The site on this SLOG family protein from Monoglobus pectinilyticus posed a mixed chemical problem. A binder had to cover a hydrophobic patch between helices, negotiate charges of both signs at its rim, and fit against a loop bearing aromatic and polar groups. Nothing here was measured: every structure and every effect on binding came from a prediction model.

Target sequence: MKCCFCGHGRYWEVPNSIVVLLLETIEYLINYRNVDTFISGGMGEFDRLCESAIGELKKSYPHIKLFLYIPYMTKYLSNNMEYLHKKYDEIIYPELEQVYYKSAIQKRNRIMIDESDFMVAYVRNDKGGARQSYKYAKRSKKIKIINLVEYI

Starting 67-residue minibinder: MKDMDAYEFVFKIMLFAAKNGVPFRNDESMASALEEENHEELEEKFREIFEKYGLSKEFDEFIKELQ

In silico complex, binder last:
Amino acid sequence: MKCCFCGHGRYWEVPNSIVVLLLETIEYLINYRNVDTFISGGMGEFDRLCESAIGELKKSYPHIKLFLYIPYMTKYLSNNMEYLHKKYDEIIYPELEQVYYKSAIQKRNRIMIDESDFMVAYVRNDKGGARQSYKYAKRSKKIKIINLVEYI
Amino acid sequence: MKDMDAYEFVFKIMLFAAKNGVPFRNDESMASALEEENHEELEEKFREIFEKYGLSKEFDEFIKELQ
Repeated sequence: MKCCFCGHGRYWEVPNSIVVLLLETIEYLINYRNVDTFISGGMGEFDRLCESAIGELKKSYPHIKLFLYIPYMTKYLSNNMEYLHKKYDEIIYPELEQVYYKSAIQKRNRIMIDESDFMVAYVRNDKGGARQSYKYAKRSKKIKIINLVEYI
Repeated sequence: MKDMDAYEFVFKIMLFAAKNGVPFRNDESMASALEEENHEELEEKFREIFEKYGLSKEFDEFIKELQ
């Protein structure tokens, strides 16, 4: 089963206890929900926090995988693929053949959600891309959402 | 860790703080240091926090183990 992450780009209003809760939540998903694949958008501070948590848990669970979904190919990504593969087991470019480059991030996020069985979220009552992705996920009948805000 | 990025550095410190019962919240100066990936400034800001809790030695030992 697969789990995606959804959270705000700045996490510095987050208590340090969120790190423990995040690790416990991911470990629960591994052991009790048969999740072996984690999906990051790699763009915000919460995404980075989750990637670090996966890296830590790979020490105990070497079978789990971390995927990066990108909204568009950049020169940096093209030139640094080998380096990025040290961190990510797969880098996925869904090839959004749309002309609307401004909407590519939102469409990438929806693909991540549609392919996932679980979402680990940190979404307050804020506006923005994380809020939009969270609302999209809540309308789905497939994905189960764990919003860490509810447990702090 | 010579190859540890700033976000992994902060993650490990936040986990260490939680294990030692050191509560803290971000502030704008720490968030700015993270955006700039300024490891030295991040370490100094966290050291000040641990000093308030009498854990300077433990923090220094932790930092040495990361390197």

The binder's first helix lay on the patch, while the loop after it and the second helix faced the target's loop. Every change below is in the binder, and each candidate was built on and compared with the reference, the best design up to that point.

## Candidate 1: E35Y

E35, in the binder's second helix, formed a salt bridge with target R10 but sat near the like charge of target E45. The binder with E35Y was predicted to be a comparable hit to the reference, which stayed. The tyrosine made no lasting contact, so losing an attraction and a repulsion together may have cancelled out.

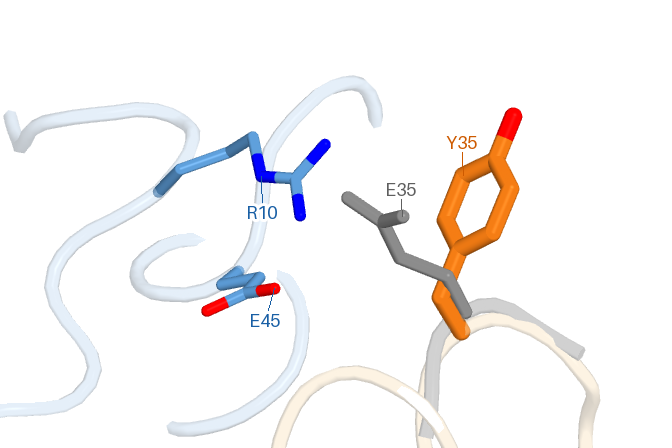
E35Y near target R10 and E45, with the old side chain gray, the new one orange and target residues blue. Only one of the repeated predictions is pictured each time, with dashes for its possible hydrogen bonds; the text goes by what most predictions agree on, which may be fewer bonds.

## Candidate 2: E35R

E35R reversed the charge between those same two target residues. Its affinity was estimated to be higher, and it became the reference. The arginine formed a salt bridge with target E45 and lay against R10 despite their like charges. In the binder's loop, F24 gained a backbone hydrogen bond with target N16, while R25 bonded to the backbone of target E13 and touched P15. Pairing with E45 was probably worth more than pairing with R10.

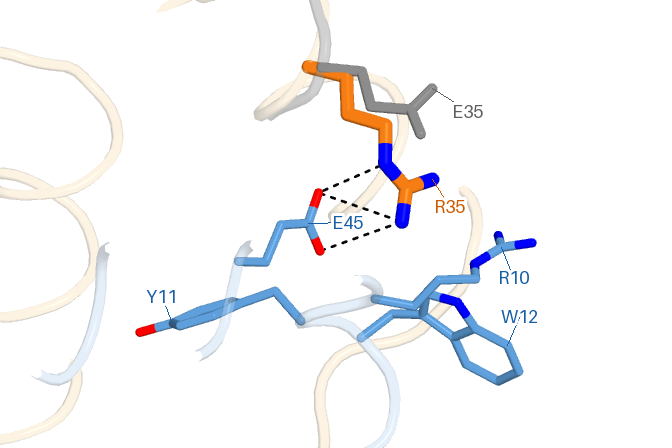
E35R with target R10, Y11, W12 and E45.

## Candidate 3: F11W

F11, in the binder's first helix, sat among target V19, L23, L49, S52, A53 and E56. With F11W, predicted binding worsened sharply, and the change was dropped. The model could not place this binder reliably, perhaps because the indole was too large for a pocket that accommodated a phenyl ring.

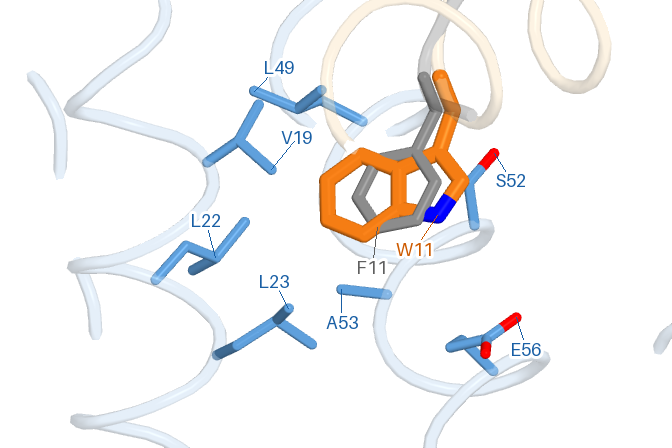
F11W among target V19, L23, L49, S52, A53 and E56.

## Candidate 4: R25L

The binder's loop residue R25 hydrogen-bonded to the backbone of target E13, touched P15 and lay near the positive R124. R25L preserved modelled binding without displacing the reference. Leucine rested along target E13, V14 and P15, so nonpolar contact and relief from repulsion may have made up for the lost bond.

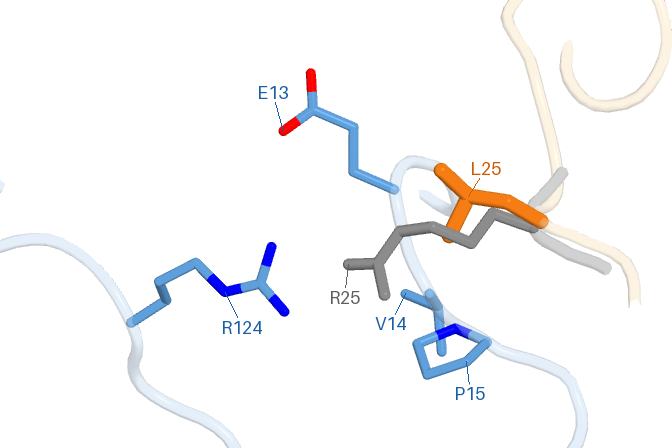
R25L with target E13, V14, P15 and R124.

## Candidate 5: Y7F+F11L

Y7F+F11L altered two residues of the first helix: Y7, which hydrogen-bonded to target E45 and leaned on R48, and F11 in the pocket. The result was a far weaker predicted hit, with no trustworthy bound arrangement, and was set aside. The missing hydroxyl, the smaller pocket residue or both could have been responsible.

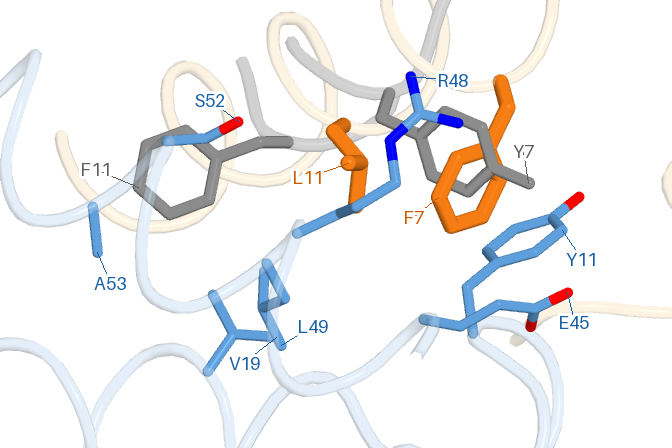
Y7F+F11L with target Y11, V19, E45, R48 and L49.

## Candidate 6: N26V

N26, in the binder's loop, rested against target W12. The N26V variant's estimated affinity was higher, making it the new reference. The backbone at V26 now hydrogen-bonded with that of target E13 and V14. Valine's branched side chain favors an extended backbone, which plausibly set the loop up for this strand-like pairing.

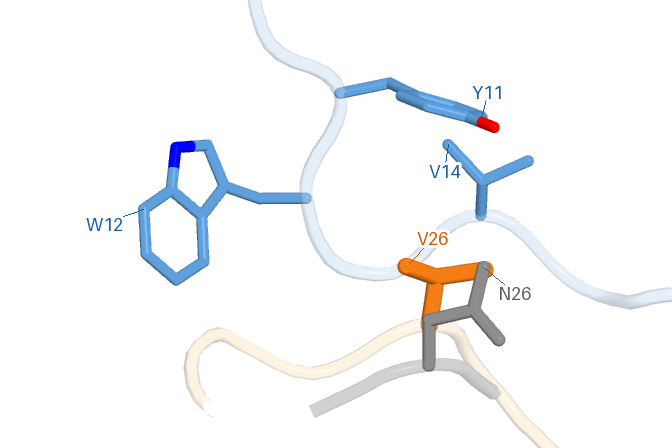
N26V beside target Y11, W12 and V14.

## Candidate 7: A18I

A18, in the first helix, only grazed target N16 and V20. With A18I, computed binding worsened, and the alanine was kept. Isoleucine did reach target N16, V19 and V20, but binder K12 lost its salt bridge to target E56, M14 left N16, and L15 traded V19 for E56. The added bulk seems to have nudged the helix out of its seat.

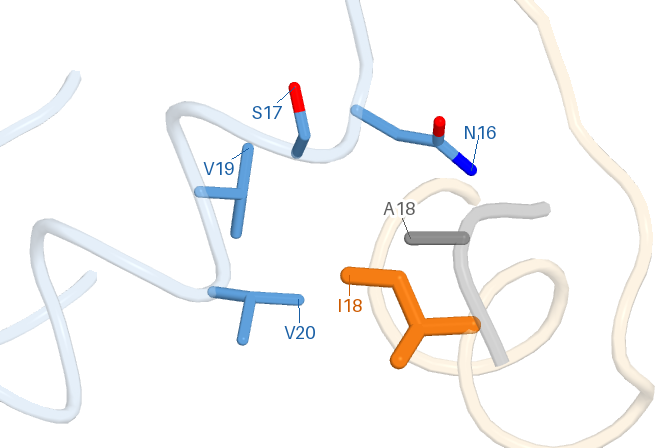
A18I with target N16, S17, V19 and V20.

## Candidate 8: F11V

F11V put a small, branched residue in place of the ring that reached across the pocket from target V19 to A53. It greatly loosened predicted binding and was discarded. No convincing pose emerged. Valine probably left the pocket underfilled, and since tryptophan had also fared badly, fit seemed to matter more than hydrophobicity alone.

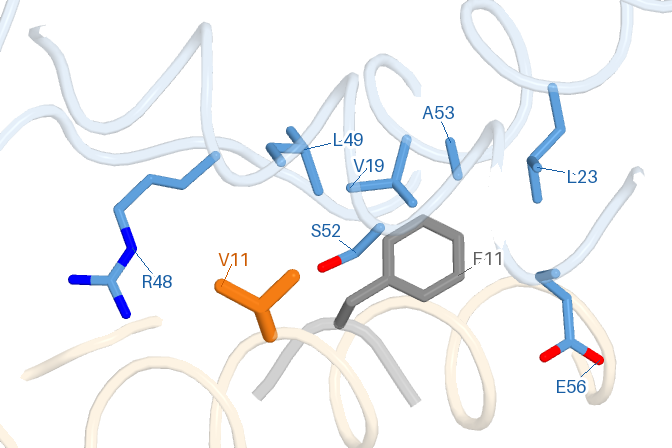
F11V among target V19, L23, L49, S52, A53 and E56.

## Candidate 9: L34T

L34, in the second helix, by now made only glancing contact with target Y11. The binder with L34T was a stronger predicted hit and took over as the reference. Threonine merely brushed target W12, and binder L15 picked up a contact with target E56. These small shifts did not explain the gain.

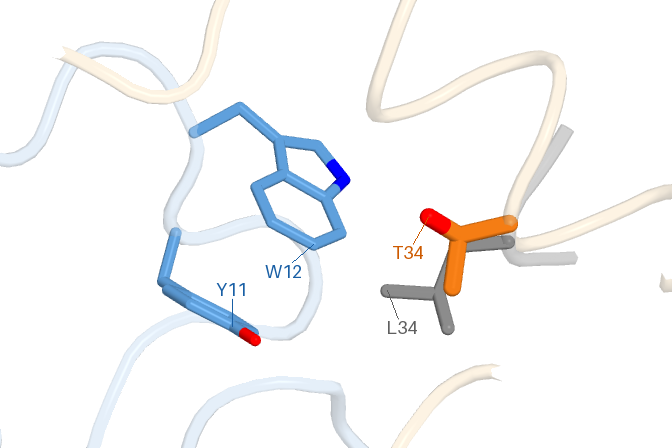
L34T near target Y11 and W12.

## Candidate 10: V26I

Binder V26 lay against target W12 while pairing with the backbone of E13 and V14. The affinity of V26I was estimated to be close to that of the reference, so valine remained. Isoleucine lost the W12 contact but kept the backbone bonds, consistent with branching mattering more than exact size.

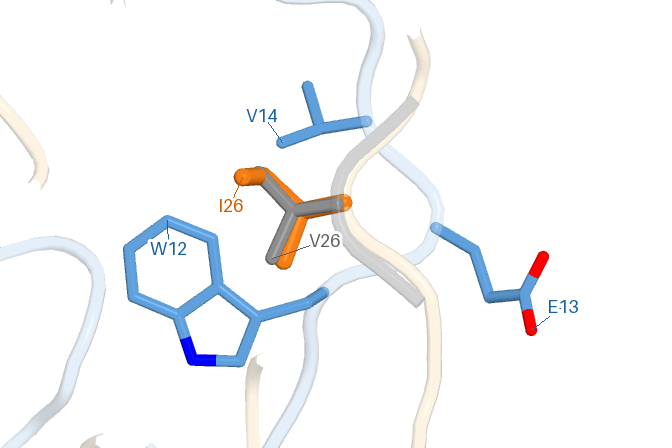
V26I with target W12, E13 and V14.

## Candidate 11: T34S

T34S removed a methyl group from a binder residue that scarcely reached target W12. Predicted binding held, and the reference was unchanged. Serine had no persistent partner on the target, suggesting that direct contact from this position contributed little.

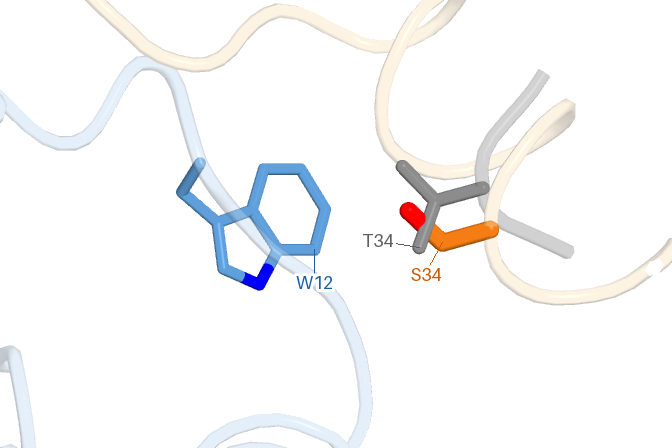
T34S near target W12.

## Candidate 12: L15P

L15, in the first helix, covered target V19 and L23 and touched E56. L15P severely loosened modelled binding and was not retained. The binder had no dependable placement. Proline removed the leucine's hydrophobic surface and, lacking a backbone NH, probably also distorted the helix carrying F11.

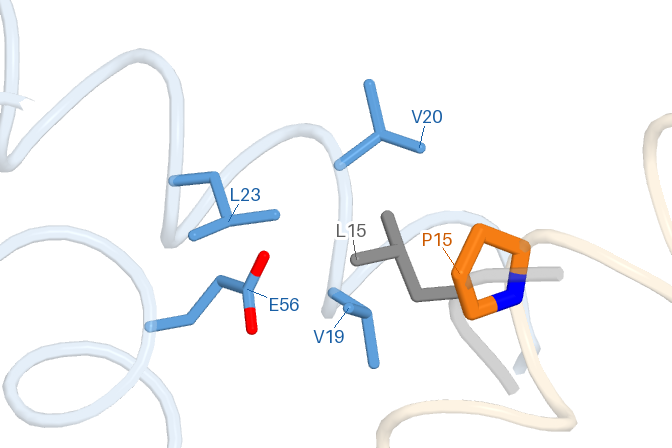
L15P with target V19, V20, L23 and E56.

## Candidate 13: A17V

A17, also in the first helix, was only just in contact with target N16. The binder with A17V was predicted to be a much weaker hit and went no further. Valine touched N16 just as lightly, but binder F24 lost a backbone hydrogen bond to N16, V26 lost its pairing with target V14, and L15 left target E56. The larger side chain may have displaced the neighboring binder loop.

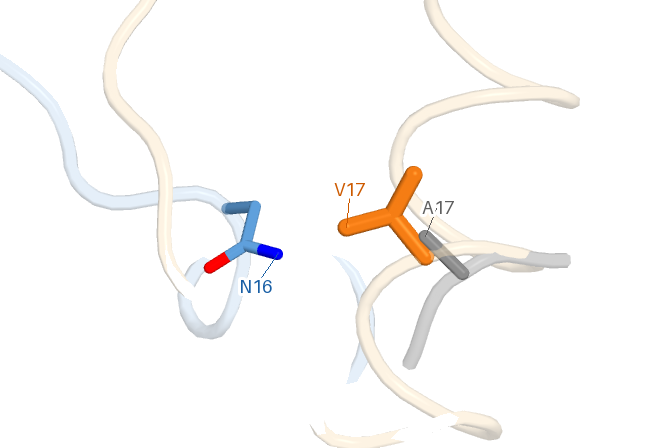
A17V beside target N16.

## Candidate 14: F24W

F24, in the binder's loop, lay against target N16 and held it through backbone hydrogen bonds. The F24W variant's estimated affinity was far lower, so phenylalanine stayed. Tryptophan still touched N16, but the hydrogen bonds were gone, as though the bigger ring had pushed the backbone out of register.

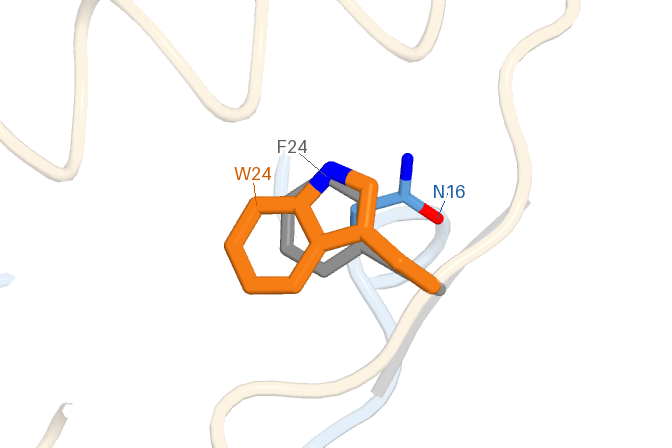
F24W beside target N16.

## Candidate 15: A17R

A17R placed a long, charged side chain where alanine had skimmed target N16. Computed binding worsened drastically, leaving the reference in place. The model settled on no reliable complex. Taken with the valine result, this suggested that there was little room here for anything beyond a methyl group.

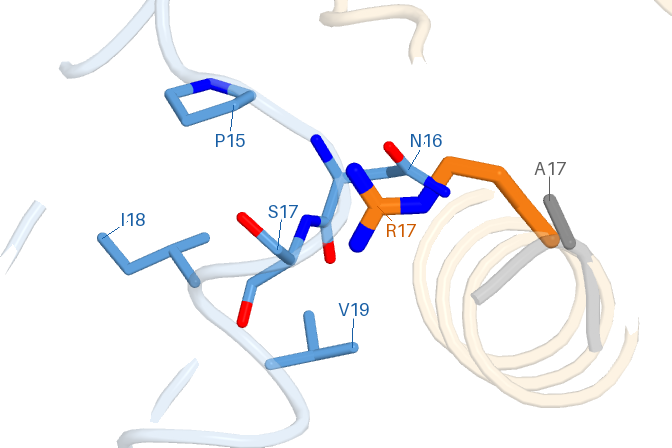
A17R overlaid on the reference pose, with target P15, N16, S17, I18 and V19.

## Candidate 16: R25K+V26I

R25K+V26I changed adjacent loop residues. R25 bonded to the backbone of target E13 and touched V14 and P15, while V26 touched W12 and paired with E13 and V14. Together the changes preserved predicted binding and were not carried forward. Lysine lay along target E13 to P15 without the hydrogen bond, and both I26 and binder Y7 met target Y11. The backbone pairing survived, which may be why so little changed.

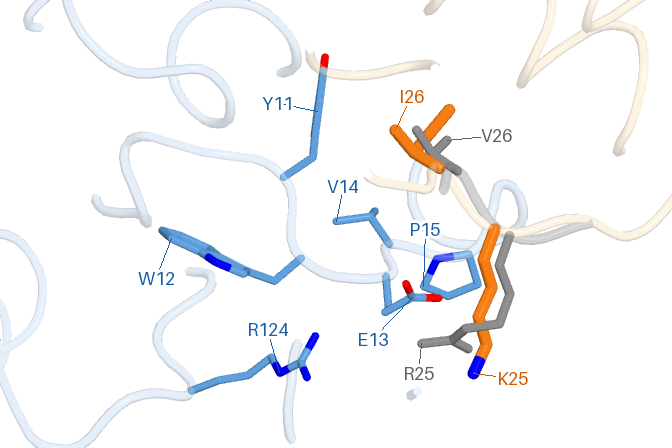
R25K+V26I with target Y11, W12, E13, V14, P15 and R124.

## Candidate 17: P23A+A31S

P23A+A31S combined a change to the loop proline, marginally in contact with target N16, with one to a second-helix alanine resting on target W12. This binder was a stronger predicted hit and became the reference. S31 hydrogen-bonded to target E45 and touched Y11, while A23 stayed at the margin. Binder Y7 gained target Y11 and binder E28 gained W12, though L15 lost target E56. The new hydrogen bond was a plausible contributor, but neither change was tested alone.

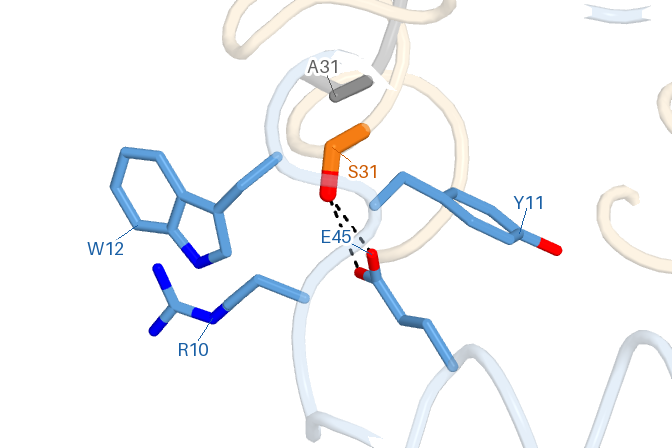
A31S with target R10, Y11, W12 and E45.

## What the target asked of a binder

The best design carried P23A+N26V+A31S+L34T+E35R. Its interface was modelled with confidence, and it was predicted to bind far better than the starting design.

Final sequence: MKDMDAYEFVFKIMLFAAKNGVAFRVDESMSSATREENHEELEEKFREIFEKYGLSKEFDEFIKELQ

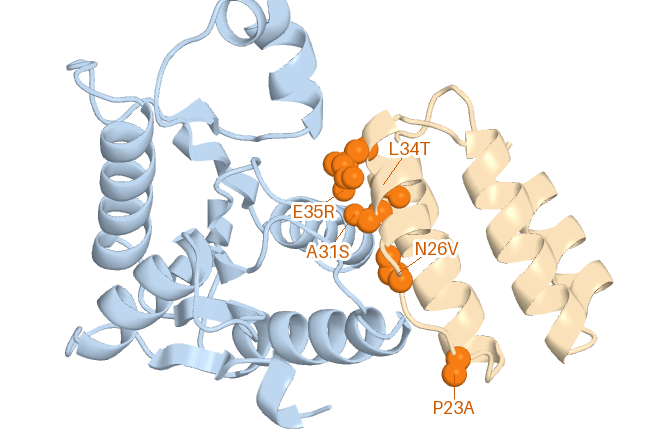
The final complex, with the target pale blue, the binder pale orange and side chains that differ from the start as orange spheres.

The predictions favored a first helix with phenylalanine at 11 in the hydrophobic pocket and leucine at 15 over target V19 and L23, flanked by binder Y7 against target E45 and R48 and binder K12 paired with target E56. In the binder's loop they favored backbone pairing with target E13, V14 and N16, supported by phenylalanine at 24 and valine or isoleucine at 26. Facing target E45, they preferred arginine at 35, possibly helped by serine at 31. Binder position 25 accepted quite different side chains, and 34 did best with a small polar one.

The changes to avoid, by the same predictions, were a larger or smaller residue at binder position 11, proline at 15, extra bulk at 17 or 18, and tryptophan at 24.